Interviewer: The target is a glutaredoxin domain-containing protein from Bacillaceae: MDKEILVYSSNNCSFCAKLKSWLDENNIPYINRDIDVPEIQKEFEKFNIYGIPVIFITDKNTKKTTRIVGFQPDAIKQVLEL

The starting antibody Fv, numbered sequentially along each chain, is: VH: QVQLVESGGGVVQPGRSLRLSCAASGFTFSKDAMHWVRQTPDRGLEWVAIIYDDGINKFYADSVKGRFTISRDNYKNTLYLQMNSLRAEDTAVYFCARDVTDYEPGTLHLYWGQGTLVTVSS VL: DIQMTQSPSTLSASVGDRVTITCRASQSIGSYLAWYQQKPGKAPKLLIYKASNLHTGVPSRFSGSGSGTEFTLTISGLQPDDFVTYYCLQYLQGPTFGQGTKVEIK

Designer: All structures and binding effects here are predictions, so they may be mistaken.

Interviewer: With H: and L: marking the antibody's heavy and light chains, and target residues left unprefixed, what does H:Y52L do?

Designer: It is predicted to bind worse than the starting sequence. It replaces an aromatic ring in CDR-H2 with an aliphatic side chain, but neither version docks reliably, so contacts cannot explain the drop.

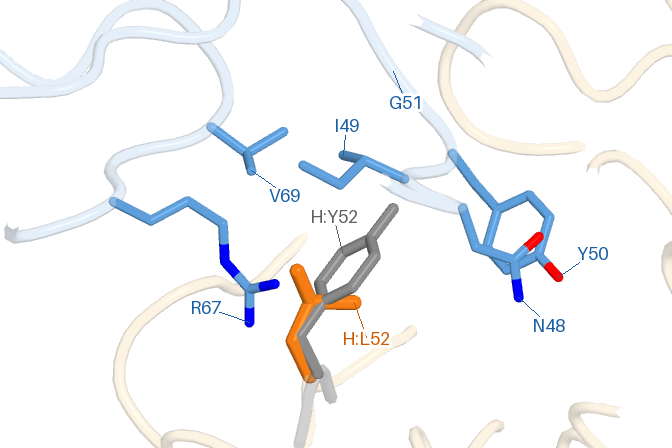
H:Y52L near target I49, Y50 and V69, with the old side chain gray, the new one orange and target residues blue. In every panel, a dashed line is a polar contact in that particular model; the text follows the consensus of the predictions, so the two can differ.

Interviewer: What about H:N57Y, in the same loop?

Designer: That variant scores below the start. A small amide becomes a bulky ring, and the binding mode remains uncertain.

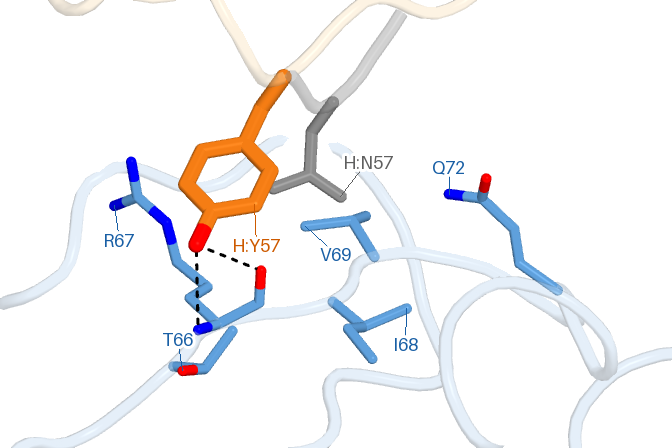
H:N57Y with target R67, I68 and V69.

Interviewer: And H:N57H?

Designer: Histidine is also predicted to be harmful, again with no dependable pose to interpret.

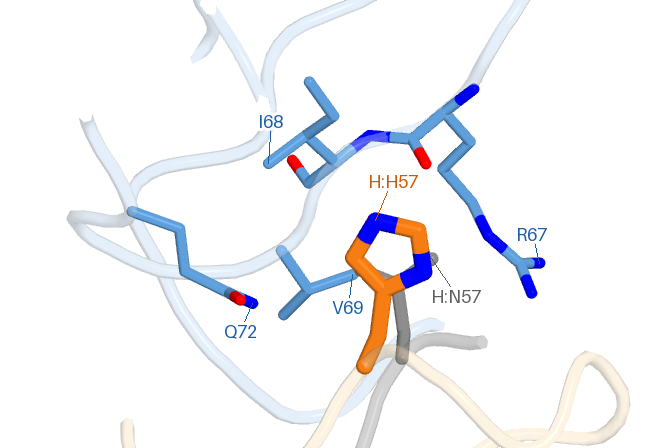
H:N57H with target R67, V69 and Q72.

Interviewer: How does H:F59I fare?

Designer: It is predicted to bind better and becomes the parent sequence. A credible pose appears, with this CDR-H2 isoleucine grazing target Y50, G51 and V69. Such light contact suggests that it may simply fit where a ring is too bulky.

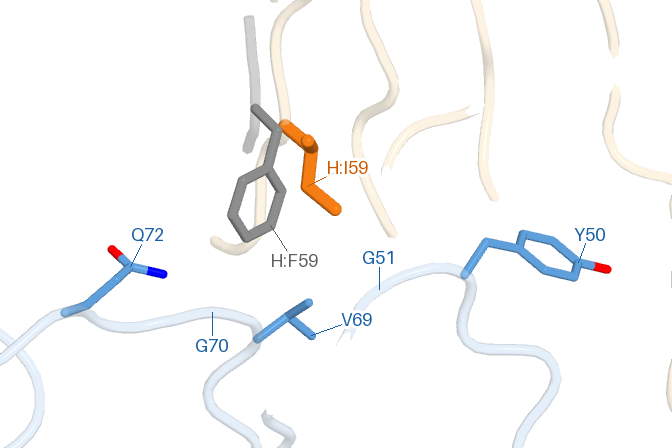
H:F59I with target Y50, G51 and V69.

Interviewer: What happens with H:I59Y and L:L92T together?

Designer: They score below the parent sequence, and the pose becomes uncertain again. In the parent, L:L92 in CDR-L3 rests against target I52 and makes a backbone hydrogen bond with G51. Threonine offers less hydrophobic surface, while tyrosine puts a ring back at H:59. Either could be responsible.

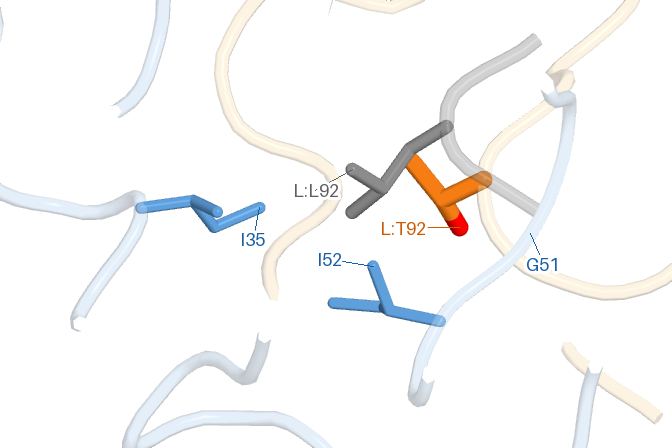
L:L92T with target I35, G51 and I52.

Interviewer: And L:S28Y with L:Y32K, in CDR-L1?

Designer: The pair is predicted to be harmless but no real gain, so it is not kept. L:Y28 only brushes target N12 and D36. L:K32 still lies against E45 but lacks the tyrosine's hydrogen bond to it and its contact with Q41. New hydrogen bonds elsewhere, from the backbones of H:G106 to N48 and L:G94 to Y50, may compensate.

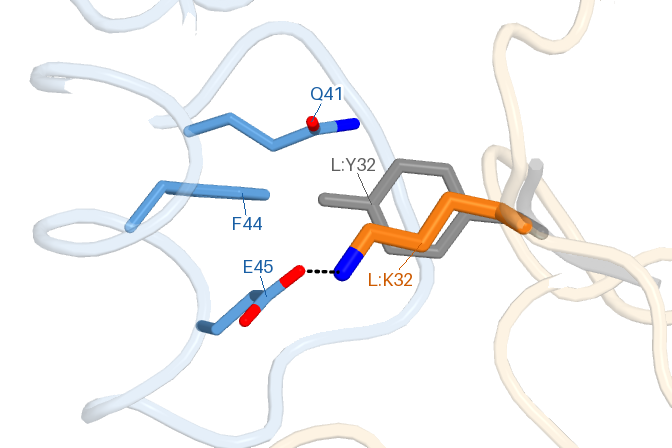
L:Y32K with target Q41, F44 and E45.

Interviewer: What do H:I56N and L:Q93I do?

Designer: This variant scores about level with the parent sequence, which stays. H:56 in CDR-H2 has no consistent target contact either way. L:93 trades faint contacts around target C13 and G51 for hydrophobic packing on F15, while L:Y32 loses its hydrogen bond to E45. The changes may cancel.

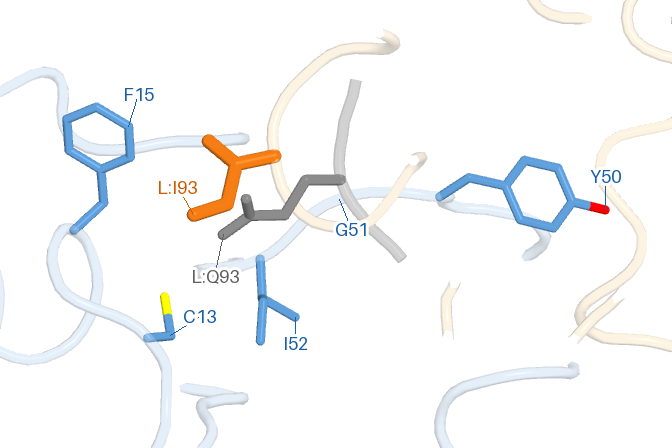
L:Q93I with target C13, F15 and I52.

Interviewer: How about H:Y52M?

Designer: It is predicted to bind worse, with no reliable pose. In the parent, H:Y52 sits against target I49 and V69 and hydrogen-bonds to the backbone of Y50. Methionine, like leucine, has neither the ring nor the hydroxyl, which may explain both results.

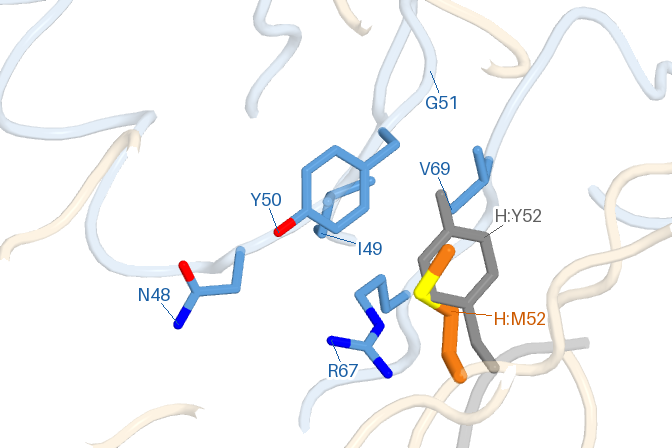
H:Y52M with target I49, Y50 and V69.

Interviewer: What comes of H:G106K with L:G30F?

Designer: The variant scores far above the parent sequence and replaces it. In CDR-H3, H:G106 only skims target E45 and N48. The lysine lies along E45, hydrogen-bonds to the backbone of I49, and bonds to N48 through its own backbone. In CDR-L1, L:F30 reaches I35, D36 and Q41, where glycine makes no lasting contact. H:D99 and H:P105 also engage N48, though L:K50 stops packing on E45. Both new side chains plausibly fill empty space, but their contributions cannot be separated.

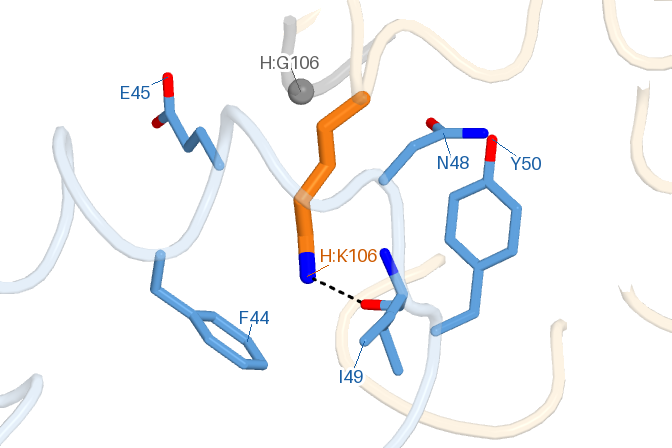
H:G106K with target E45, N48 and I49.

Interviewer: And L:L92F?

Designer: It is predicted to be helpful and is carried forward. Leucine contacts target I52, whereas phenylalanine spans both I35 and I52. Covering this hydrophobic patch apparently outweighs the costs: the backbone bond to G51 goes, L:F30 leaves I35, and L:K50 approaches the like-charged K42.

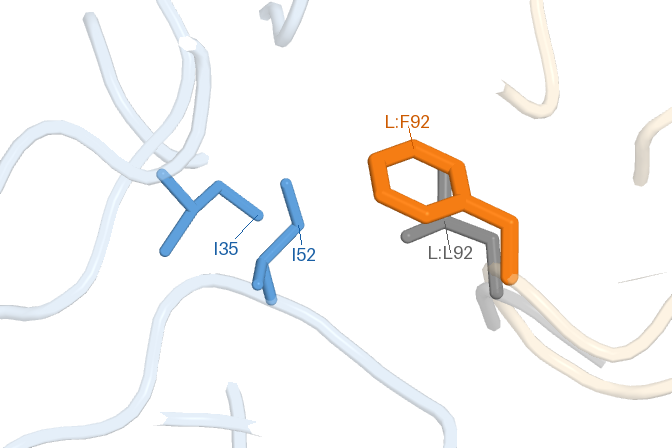
L:L92F with target I35 and I52.

Interviewer: What about H:D53E with L:Y91F?

Designer: Together they are predicted to bind better and form the new parent sequence. The longer acid in CDR-H2 keeps the salt bridge with target R67, and the CDR-L3 ring still packs against Y50 without its hydroxyl. Elsewhere, the H:L108 backbone gains a hydrogen bond to Y50, and L:K50 no longer crowds K42. The gain may come from these indirect adjustments, and neither mutation can be credited alone.

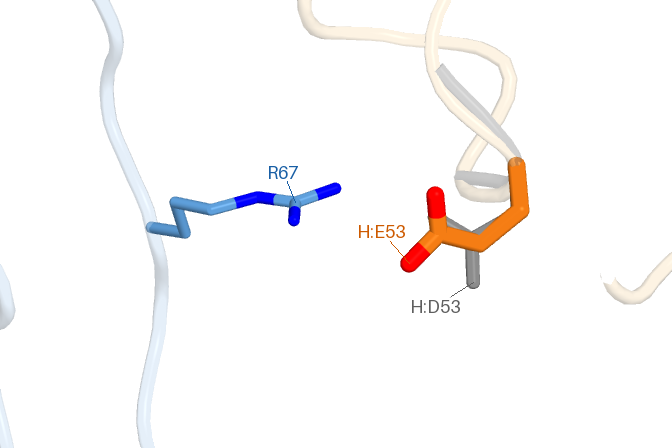
H:D53E with target R67.

Interviewer: How do H:Y52W and H:T107W fare?

Designer: They score far below the parent sequence. H:W52 contacts target I49, R67 and V69 but loses the hydrogen bond to the Y50 backbone. H:107 goes from grazing Y50 to lying against E45. Meanwhile H:D99 and H:T101 let go of N48, and H:P105 of E45, suggesting that the added bulk unsettles CDR-H3.

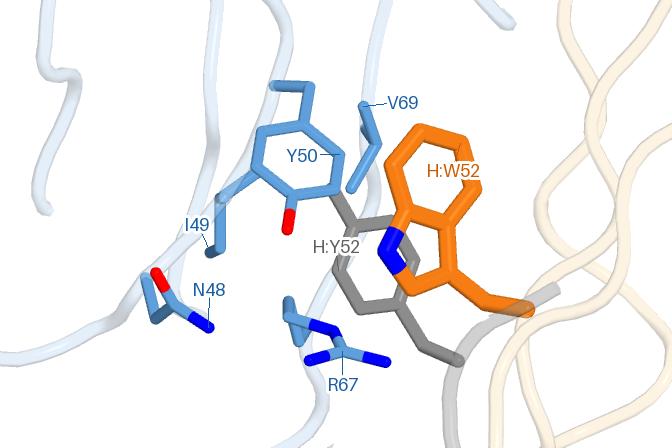
H:Y52W with target I49, Y50, R67 and V69.

Interviewer: And H:Y52W paired with H:N57S?

Designer: That is predicted to bind far worse. Tryptophan again packs without the bond to target Y50. H:N57 hydrogen-bonds to the backbone of both R67 and V69, on an exposed strand, while the shorter serine reaches only V69. The H:D99 bond to N48 and L:F92 packing on I52 go too. Tryptophan is a suspect in both pairs, but never appears alone at H:52.

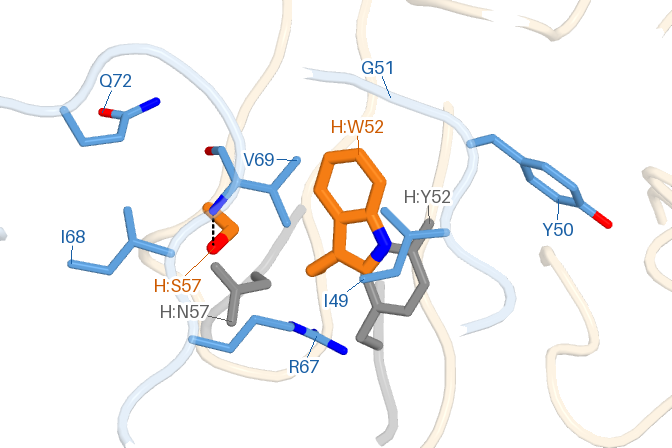
H:Y52W and H:N57S with target Y50, R67 and V69.

Interviewer: What does H:T107W do by itself?

Designer: It is predicted to be very harmful. The ring settles on target E45, while H:K106 loses its packing there and H:P105 loses K46 and N48. New light-chain hydrogen bonds to G51 and I52 do not make up for it. Threonine hardly contacts the target, so its value may be in leaving its neighbors room.

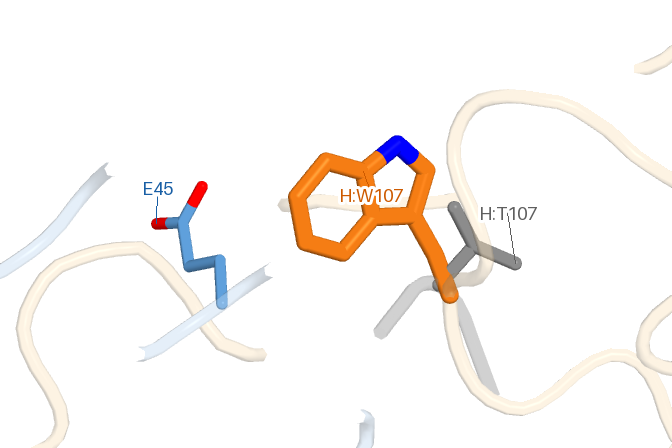
H:T107W with target E45.

Interviewer: What about H:D99I with L:Q93V?

Designer: The variant scores far below the parent sequence and has no trustworthy pose. H:D99 in CDR-H3 hydrogen-bonds to target N48 and Y50, which an isoleucine side chain cannot do, and L:Q93 rests on G51. Since L:Q93I was tolerated in an earlier pair, I suspect the lost aspartate, although that is not isolated.

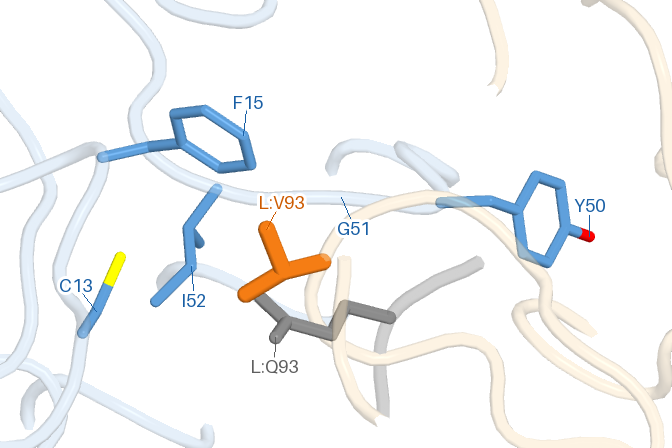
L:Q93V with target Y50, G51 and I52.

Interviewer: And H:N57H with L:G94F?

Designer: This pair is predicted to bind much worse. Histidine hydrogen-bonds to target R67, but the asparagine's bonds to the strand backbone are gone. In CDR-L3, phenylalanine merely brushes Y50 and G51, losing glycine's backbone bond to Y50. The H:L108 bond to Y50 disappears as well. Both mutations plausibly spoil close backbone fits.

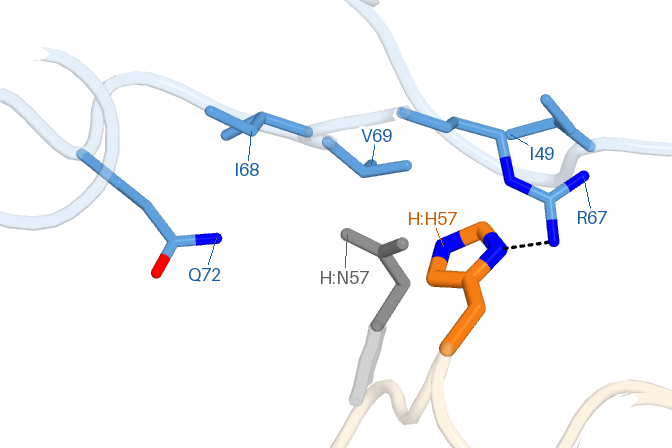
H:N57H with target R67, I68 and V69.

Interviewer: Which design comes out best overall?

Designer: The one carrying H:D53E, H:F59I, H:G106K, L:G30F, L:Y91F and L:L92F. It is predicted to bind far better than the start, with a confidently modelled interface.

Its sequence is: VH: QVQLVESGGGVVQPGRSLRLSCAASGFTFSKDAMHWVRQTPDRGLEWVAIIYEDGINKIYADSVKGRFTISRDNYKNTLYLQMNSLRAEDTAVYFCARDVTDYEPKTLHLYWGQGTLVTVSS VL: DIQMTQSPSTLSASVGDRVTITCRASQSIFSYLAWYQQKPGKAPKLLIYKASNLHTGVPSRFSGSGSGTEFTLTISGLQPDDFVTYYCLQFFQGPTFGQGTKVEIK

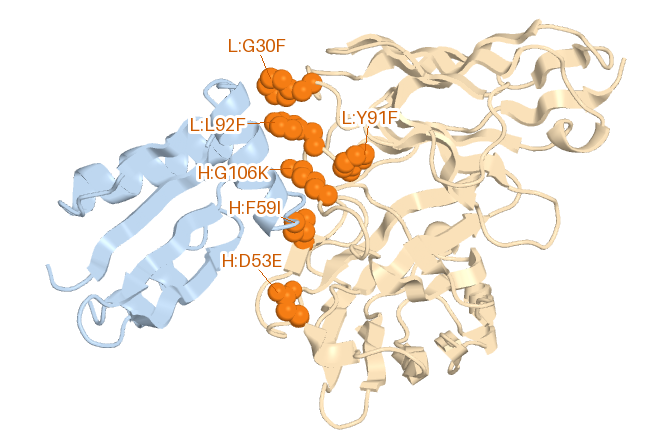
The whole final complex, with the target pale blue, the binder pale orange and side chains that differ from the start as orange spheres.

Interviewer: So what does this target want from a binder?

Designer: The predictions favor enclosing the target's N48 to I52 loop. Y50 is central, surrounded by H:H35, H:I50, H:L108, L:F91 and L:P95. That loop also wants hydrogen bonds, supplied by tyrosine at H:52, aspartate at H:99, lysine at H:106 and the backbones of H:L108 and L:G94.

On the R67 to V69 strand, they favor acids at H:53 and H:54 for the arginine, asparagine at H:57 for the backbone, and isoleucine at H:59 against the valine. Aromatic rings suit L:30, by D36 and Q41, and L:92, over I35 and I52. The helix residue E45 takes a hydrogen bond from L:Y32 and a salt bridge from L:K50.

They argue against bulk at H:107, rings at H:57 or H:59, and replacing H:Y52. Less certainly, because the evidence comes from paired mutations, they discourage hydrophobic replacements for H:D99 and L:G94. Larger side chains appear to pay where there is open surface to cover, provided the existing hydrogen-bond network largely survives.